The surface that this nanobody covers on its target, a cupin domain protein from Cytophagales, is a set of strands bordered by loops. Aromatic and aliphatic side chains lie across it, with charged and polar groups among them. All the structures and effects on binding described here are a computational model's plausible estimates, and none has been measured.

The target's sequence is: MIHFRKSITYTLLLGTFISTAAYSQTKRQANMAQVQDTALFPKGDPLPGSYFTGNAFFTPLIAKDKNNDFLMGSVTFEPGARTNWHTHPRGQVLIVTEGAGFYQEKNKDARPIKKGDVVNIPENVEHWHGAAAQTKMVHIAITNYEGETNVVWLKPVSEEDYNAVNKQ

The starting nanobody is: QVQLQESGGGLVQPGGSLRLSCAASGSISRTGTMGWYRQTPGNQRELVATISSRGDTKYADSLKGRFTISRENAENTVYLQMNSLKPEDTAIYYCKYTVETILGIPFEYWGQGTQVTVSS

Co-folded model of the target and the binder:
């Protein structure tokens, strides 16, 4: 009688444990698929670290041509990633499509930006933008040209300055 | 990432023809320019032809009329039709993909090259 009950107990525990593990894996797979289904554009190719801190990626959408005197692309910032300080000779528009981050002009407080926000960056204004410390950020960039030039790169954003912005 | 794979090279007699193809894989933009370059030992790569995403072509002056570049955007593939081949066309032919970026400089990607040999 005791050996029979002991055998039944092991069978029930094994069956319950297997069912619980399968349920957890199915939930995890569904969450991964839902995240992929919300992506507006592919992440694209990595951007070089000479102009960025952390990992950033670029998907080109529209190149300058006779009809479109601008560059349009999607930029993905992993958490903590940001541009160097820079200017645009003919300005830029950012459209945040996913996540949250910051935009800061020189000598001004940082502005938080999130999905649905639009940033109109004036010509020759020194600024940076990037993801929050714990959240990725994706934006469309529409960048105008002055001749063949669309950007002038400056210094990196220091860890101290970035951390100060993220503590707000 | 973009990766490029050339094919269609080989040995051909003078006066013959070859068609090179280059298949691009990865995140290919409809905005990129594709092209062919060639290199002989001890020399820099030289332009053969380019084709924009809109179909605008450019050729090295010495190759006009013998070589034709074309592009199939649905397959992300560029072709180089080479006619009336001469021994001096013997080279490694490289596919190049170039895309404008927000960096103020383009991204450039190269294939591994395909050998073309024009010899009797």
């Amino acid at each position: 009688m005791i050996h029979f009950r002991k055998s039944i107990t092991y069978t029930l525990l094994l069956g319950t444990f297997i069912s619980t593990a399968a349920y957890s894996q199915t939930k995890r797979q569904a969450n991964m698929a839902q995240v992929q289904d919300t992506a507006l554009f592919p992440k694209g190719d990595p951007l070089p670290g000479s102009y960025f801190t952390g990992n950033a990626f670029f998907t080109p959408l529209i190149a300058k041509d006779k009809n479109n005197d601008f560059l349009m692309g999607s930029v993905t910032f992993e958490p903590g990633a940001r541009t160097n300080w820079h200017t645009h000779p003919r300005g830029q528009v950012l459209i945040v499509t996913e996540g949250a981050g910051f935009y800061q002009e020189k000598n001004k407080d940082a502005r938080p930006i999130k999905k649905g926000d639009v940033v109109n960056i004036p010509e020759n204004v020194e600024h940076w933008h990037g993801a929050a410390a714990q959240t990725k950020m994706v934006h469309i960039a529409i960048t105008n040209y002055e001749g063949e030039t669309n950007v002038v790169w400056l210094k990196p954003v220091s860890e101290e300055d970035y951390n100060a912005v993220n503590k707000q | 990432q973009v990766q490029l794979q050339e094919s269609g090279g080989g040995l051909v007699q003078p006066g013959g023809s070859l068609r090179l193809s280059c298949a691009a894989s990865g995140s290919i933009s409809r905005t990129g320019t594709m092209g062919w370059y060639r290199q002989t030992p001890g020399n820099q790569r030289e332009l053969v032809a380019t084709i924009s995403s809109r179909g605008d072509t450019k050729y090295a002056d010495s190759l006009k009329g013998r070589f034709t570049i074309s592009r199939e955007n649905a397959e992300n593939t560029v072709y180089l039709q080479m006619n009336s081949l001469k021994p001096e066309d013997t080279a490694i032919y490289y596919c190049k993909y170039t895309v404008e970026t927000i960096l103020g400089i383009p991204f450039e990607y190269w294939g591994q090259g395909t050998q073309v040999t024009v010899s009797s």

Residues are numbered sequentially along each chain, not by an antibody numbering scheme. At the start, the binder's CDR1 lies against target residues P60, I62 and A63, while R54 of CDR2 forms a salt bridge with the target's D65. CDR3 stretches from the target's F58 and L71 over to Y51, F52 and W153. Each variant makes one swap in the running best and is compared with it.

What happens when the binder's CDR3 glycine becomes a tyrosine, in G104Y? The swap is computed to be strongly unfavorable. G104 makes a backbone hydrogen bond to the target's N150, whereas the tyrosine variant cannot be placed on the target with any confidence. Glycine takes up little room and allows backbone angles that other residues resist, so the loop may need its smallness, its flexibility or both. The starting design remains the running best.

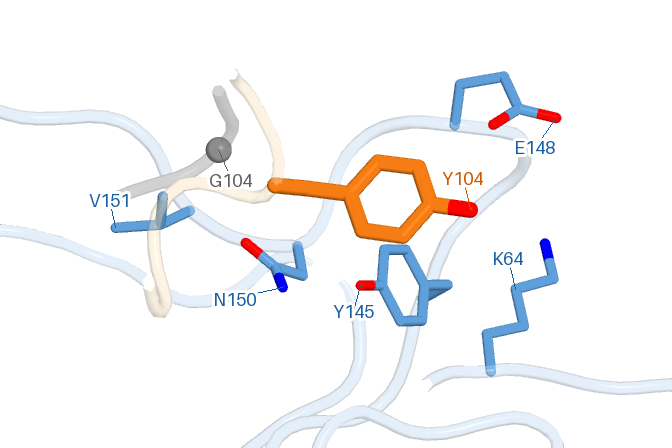
G104Y near target residues Y145, N150 and V151, with the old side chain in gray, the new one in orange and the target's residues in blue. These views use one predicted model apiece and draw its polar contacts as dashes; the text goes by what most predictions agree on, which may be fewer bonds.

How does the design respond to T101I, in the same loop? This too is computed to be very unfavorable, and it is dropped. The binder's T101 rests against the target's F58, but with isoleucine there is no reliable model of the complex. A greasier side chain might seem a natural partner for a phenyl ring. Isoleucine is also larger than threonine and lacks its hydroxyl, however, and either difference could disturb the loop.

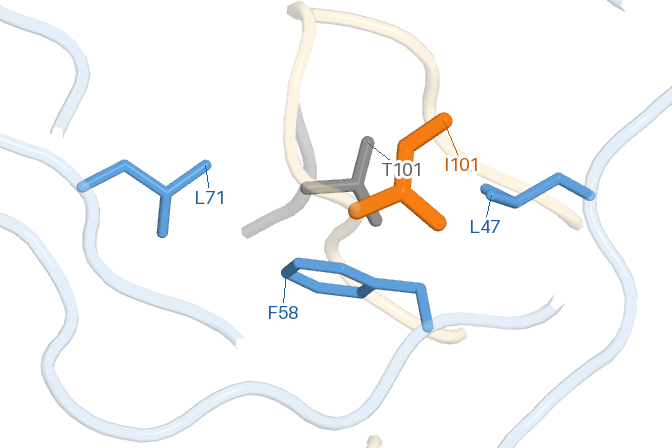
T101I with target residues L47, F58 and L71.

What does L103K do, further along CDR3? It is computed to be unfavorable by a wide margin. The binder's L103 nestles among the target's L47, P48, Y51 and F52, and its backbone hydrogen-bonds to W153. With lysine, the model finds no convincing way for the proteins to meet. The likely reason is that a charged amine is costly to bury among rings and hydrocarbon. Leucine stays.

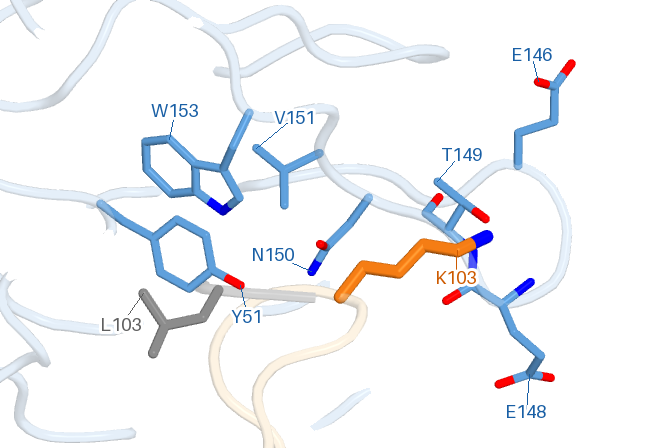
L103K laid onto the earlier design's pose, with target residues Y51, N150, V151 and W153.

And if the binder's CDR3 trades a ring for a branched chain, with F107L? The computed effect is about neutral. F107 leans on the target's L47, while leucine touches neighboring P48 instead, and the binder's I102 loses its contact with the target's L71. Both side chains are hydrophobic, so one modest contact may simply stand in for another. The swap is not kept.

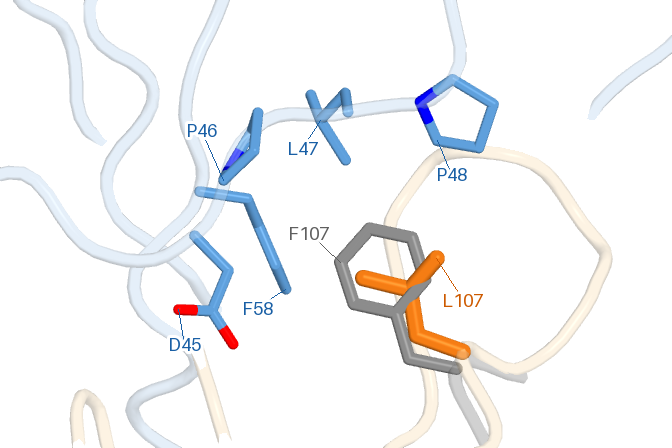
F107L with target residues D45, L47, P48 and F58.

Over in CDR1, what comes of S29R? The prediction hardly moves. The binder's S29 touches the target's P60, and the longer arginine reaches T59 as well. It finds no salt bridge, though, and fixing a flexible side chain in place may cost as much as the extra contact returns. The running best keeps its serine.

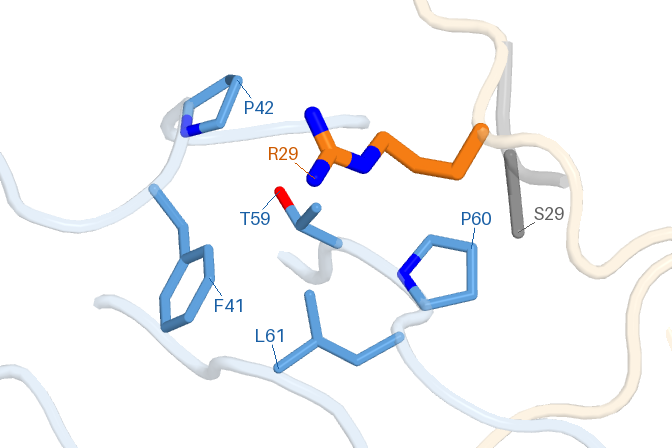
S29R with target residues P42, T59, P60 and L61.

How does T31I fare in that loop? It is computed to be neither favorable nor unfavorable. The binder's T31 lies against the target's I62 and A63, whereas isoleucine lies against P60 and L61. A hydrophobic side chain is chemically at home on this strand, but this one appears to shift the contact along it without improving the fit. It is set aside.

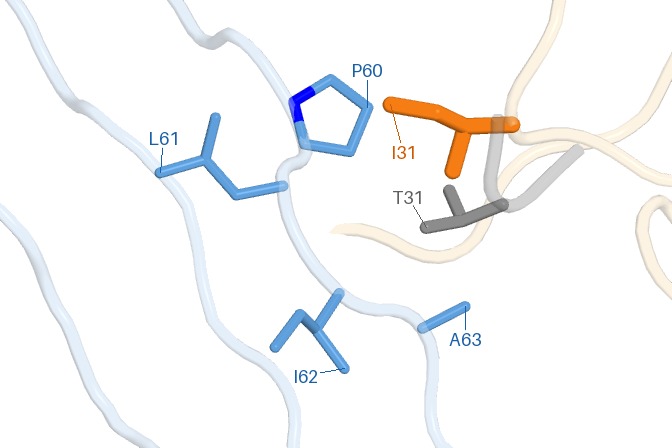
T31I with target residues P60, L61, I62 and A63.

What about exchanging one isomer for another in CDR3, with L103I? This swap is computed to be favorable. Like leucine, isoleucine contacts the target's P48, Y51 and F52 and keeps the backbone hydrogen bond to W153. It gives up L47 but now packs against W153 too. Moving the branch closer to the backbone seems to suit the shape of this aromatic cluster while preserving the hydrophobic character. L103I joins the running best.

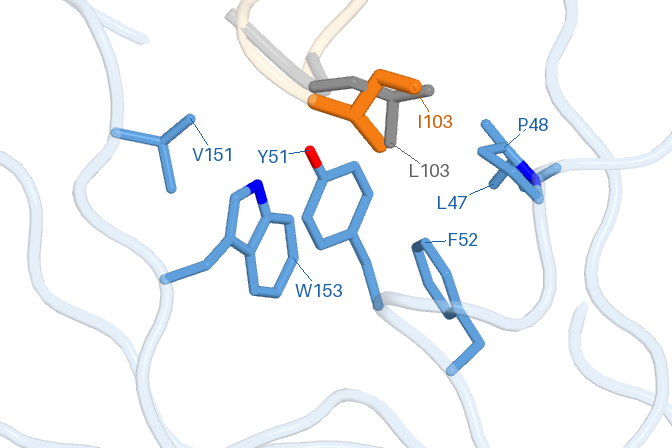
L103I with target residues L47, P48, Y51, F52 and W153.

What is the effect of E100P, also in CDR3? It comes out about even in the computation. The binder's E100 only grazes the target's F58, P60, L71 and Y145, while proline settles against A63 and L71. Elsewhere the binder's R54 gains a contact with the target's K66, but its T101 loses a backbone hydrogen bond to the target's N150 that the running best makes. These gains and losses plausibly cancel, and glutamate stays.

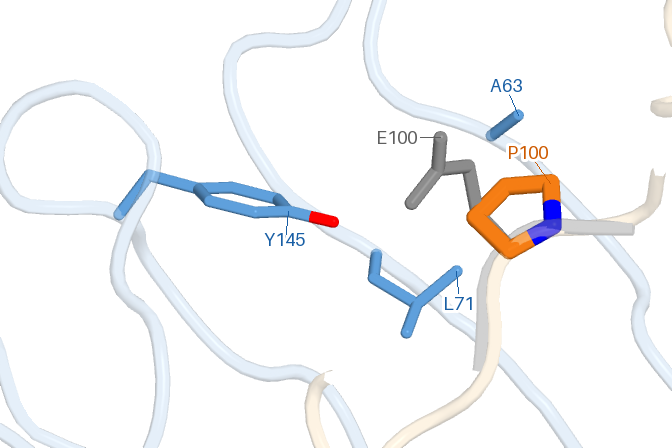
E100P with target residues A63, L71 and Y145.

How does a larger ring in CDR3, F107W, compare? The computed result is favorable, and the swap is carried forward alongside L103I. In the running best, the binder's F107 touches the target's D45, L47 and F58, and tryptophan touches D45 and F58. It finds no new partner, so the contacts alone do not explain the gain. Perhaps the broad indole covers this patch more fully than either phenylalanine or leucine can.

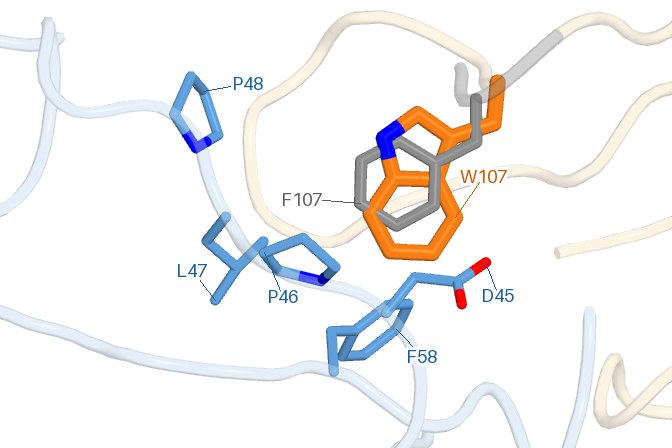
F107W with target residues D45, L47, P48 and F58.

With those swaps in place, what does I103K do? It is computed to be heavily unfavorable. The binder's I103 sits among the target's P48, Y51, F52 and W153, and once again the lysine variant has no dependable placement. Seeing this in two backgrounds strengthens the inference that the aromatic cluster is a poor home for a long, charged side chain. Isoleucine is retained.

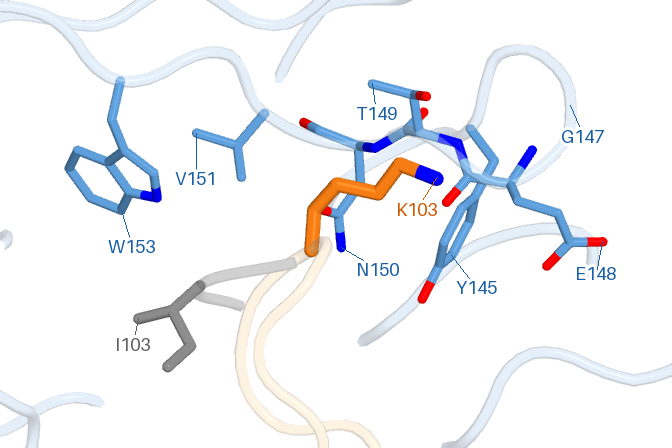
I103K laid onto the earlier design's pose, with target residues Y145, N150, V151 and W153.

What does E100P do now that the binder carries W107? The computed outcome is again essentially unchanged. Glutamate still just brushes the target's F58, P60, L71 and Y145, and proline this time contacts only A63. The backbone hydrogen bond from the binder's T101 to the target's N150 disappears as before, which suggests that the rigid proline alters how the neighboring backbone lies. The running best stands.

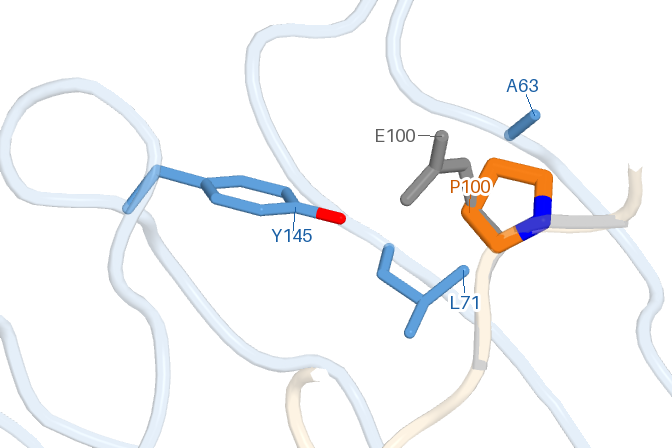
E100P in the W107 background, with target residues A63, L71 and Y145.

Turning to CDR2, what follows from D56E? It is computed to make no real difference. The binder's D56 has no consistent contact with the target, and the slightly longer glutamate only just reaches the target's K66. Opposite charges attract, but a glancing encounter that is probably exposed to water would be expected to add little. The swap is left behind.

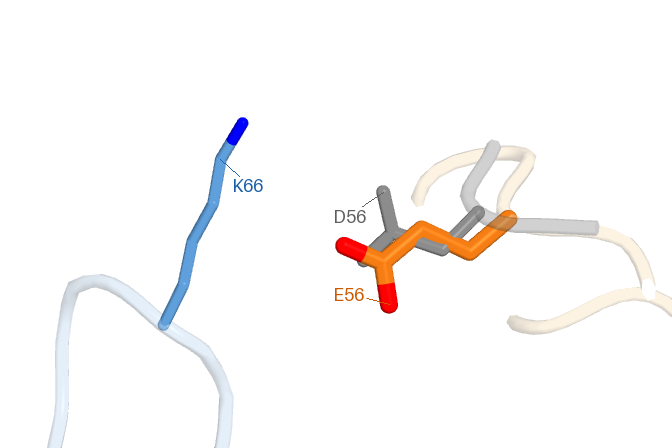
D56E with target residue K66.

How does a neutral polar side chain behave in CDR3, in I103N? This variant is computed to be unfavorable, though less severely than the lysine ones. Asparagine keeps isoleucine's contacts with the target's Y51, F52 and W153, including the backbone hydrogen bond, but loses P48. The binder's I102 picks up the target's A141, while its T101 loses the hydrogen bond to the target's N150. An amide seems able to occupy the site but less suited than hydrocarbon to the surrounding rings, and I103 stays.

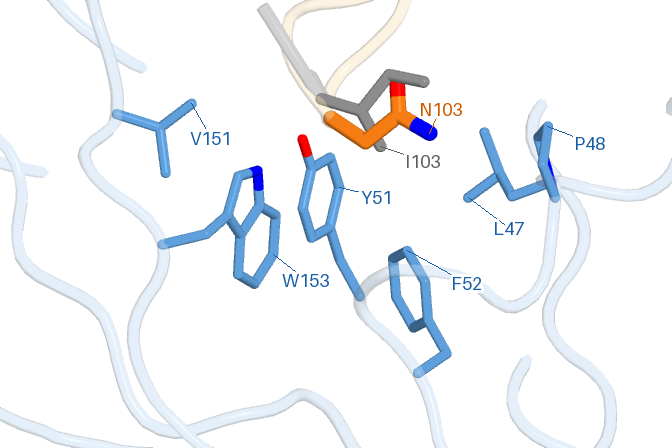
I103N with target residues P48, Y51, F52 and W153.

Back in CDR1, what is the result of S29P? The variant is computed to be level with the running best. The binder's S29 by now makes only faint contact with the target's P60, and proline packs against it more firmly. Since serine, arginine and proline all fare alike, this position probably contributes little to predicted binding. The swap is not adopted.

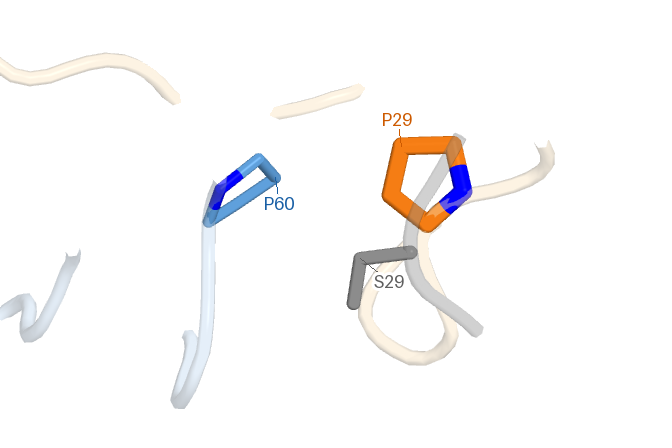
S29P with target residue P60.

And what does proline do in CDR3, as I103P? Here the computation is sharply unfavorable. Isoleucine contacts the target's P48, Y51, F52 and W153, while the proline variant yields no trustworthy arrangement of the complex. Proline is nonpolar, but it restricts the backbone and has no amide hydrogen to donate. It may therefore break the backbone hydrogen bond to W153 that leucine, isoleucine and asparagine all make. The running best is unchanged.

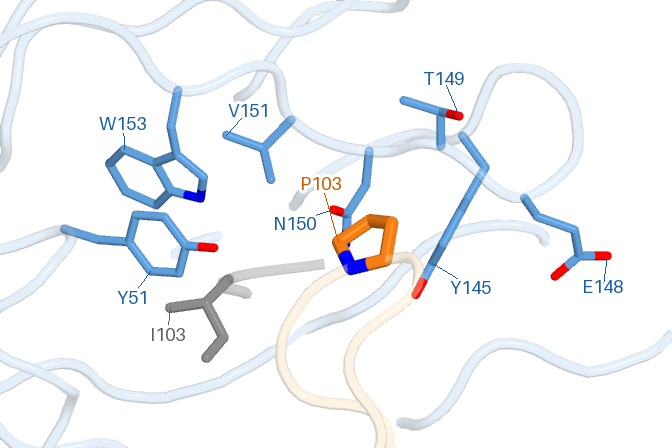
I103P laid onto the earlier design's pose, with target residues Y51, N150, V151 and W153.

What happens when a hydroxyl in CDR1 becomes a methyl, in T31V? The swap is computed to be favorable and enters the running best. The binder's T31 at this point touches the target's P60, L61, I62 and A63, and valine touches the very same residues. The two side chains have nearly the same shape, so the gain probably comes from removing a polar group from a nonpolar stretch. The bulkier isoleucine brought no gain, which suggests that size matters too, although it was tried in an earlier background.

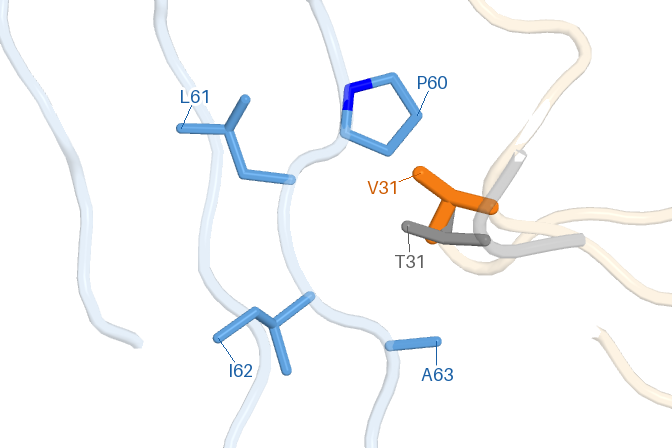
T31V with target residues P60, L61, I62 and A63.

How does E100P fare alongside V31? In this background it is computed to be unfavorable. The binder's E100 now forms a hydrogen bond with the target's Y145, which proline trades for contacts with A63 and L71. The binder's T101 again loses its hydrogen bond to the target's N150, and its I102 loses touch with the target's L71. The swap was neutral while glutamate was loosely engaged, and it plausibly costs more once glutamate has a specific partner. E100 is kept.

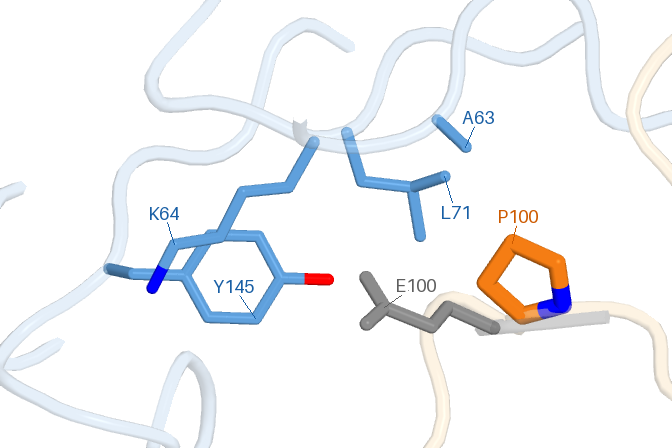
E100P in the V31 background, with target residues A63, L71 and Y145.

The best design overall carries T31V/L103I/F107W. It is computed to be far more favorable than the start, although confidence in its predicted interface is only moderate.

Its sequence is: QVQLQESGGGLVQPGGSLRLSCAASGSISRVGTMGWYRQTPGNQRELVATISSRGDTKYADSLKGRFTISRENAENTVYLQMNSLKPEDTAIYYCKYTVETIIGIPWEYWGQGTQVTVSS

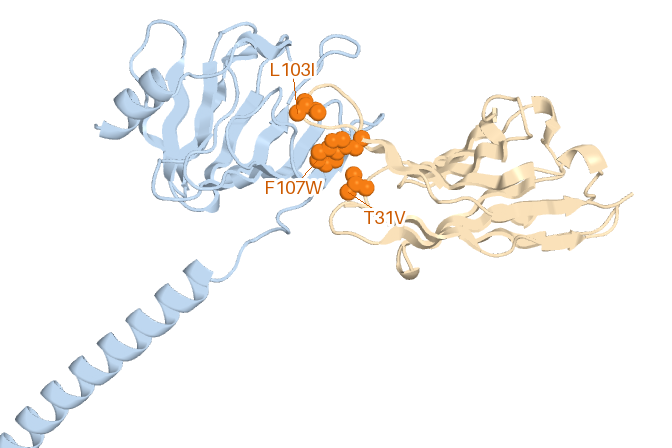
The whole final complex, with the target in pale blue, the binder in pale orange and the side chains that differ from the start as orange spheres.

Against this target, the predictions favor well-fitted hydrophobic side chains at three binder positions. Isoleucine at 103 suits the cluster of P48, Y51, F52 and W153, with its backbone free to hydrogen-bond to W153. Tryptophan at 107 covers D45, L47 and F58, and a compact valine at 31 suits the strand from P60 to A63.

Around these, the predictions favor keeping the binder's G104, its T101 against the target's F58 and N150, and its E100 paired with the target's Y145. The binder's I102 on the target's F58, L71 and V75, its R54 salt bridge to D65, and its Q1 and Y109 hydrogen bonds to D45 also support the modelled interface, though no swap tests them. Binder positions 29 and 56 seem indifferent to the swaps tried. The changes to avoid are lysine, asparagine or proline at 103, added bulk at 101 or 104, and proline at 100 once glutamate there engages Y145.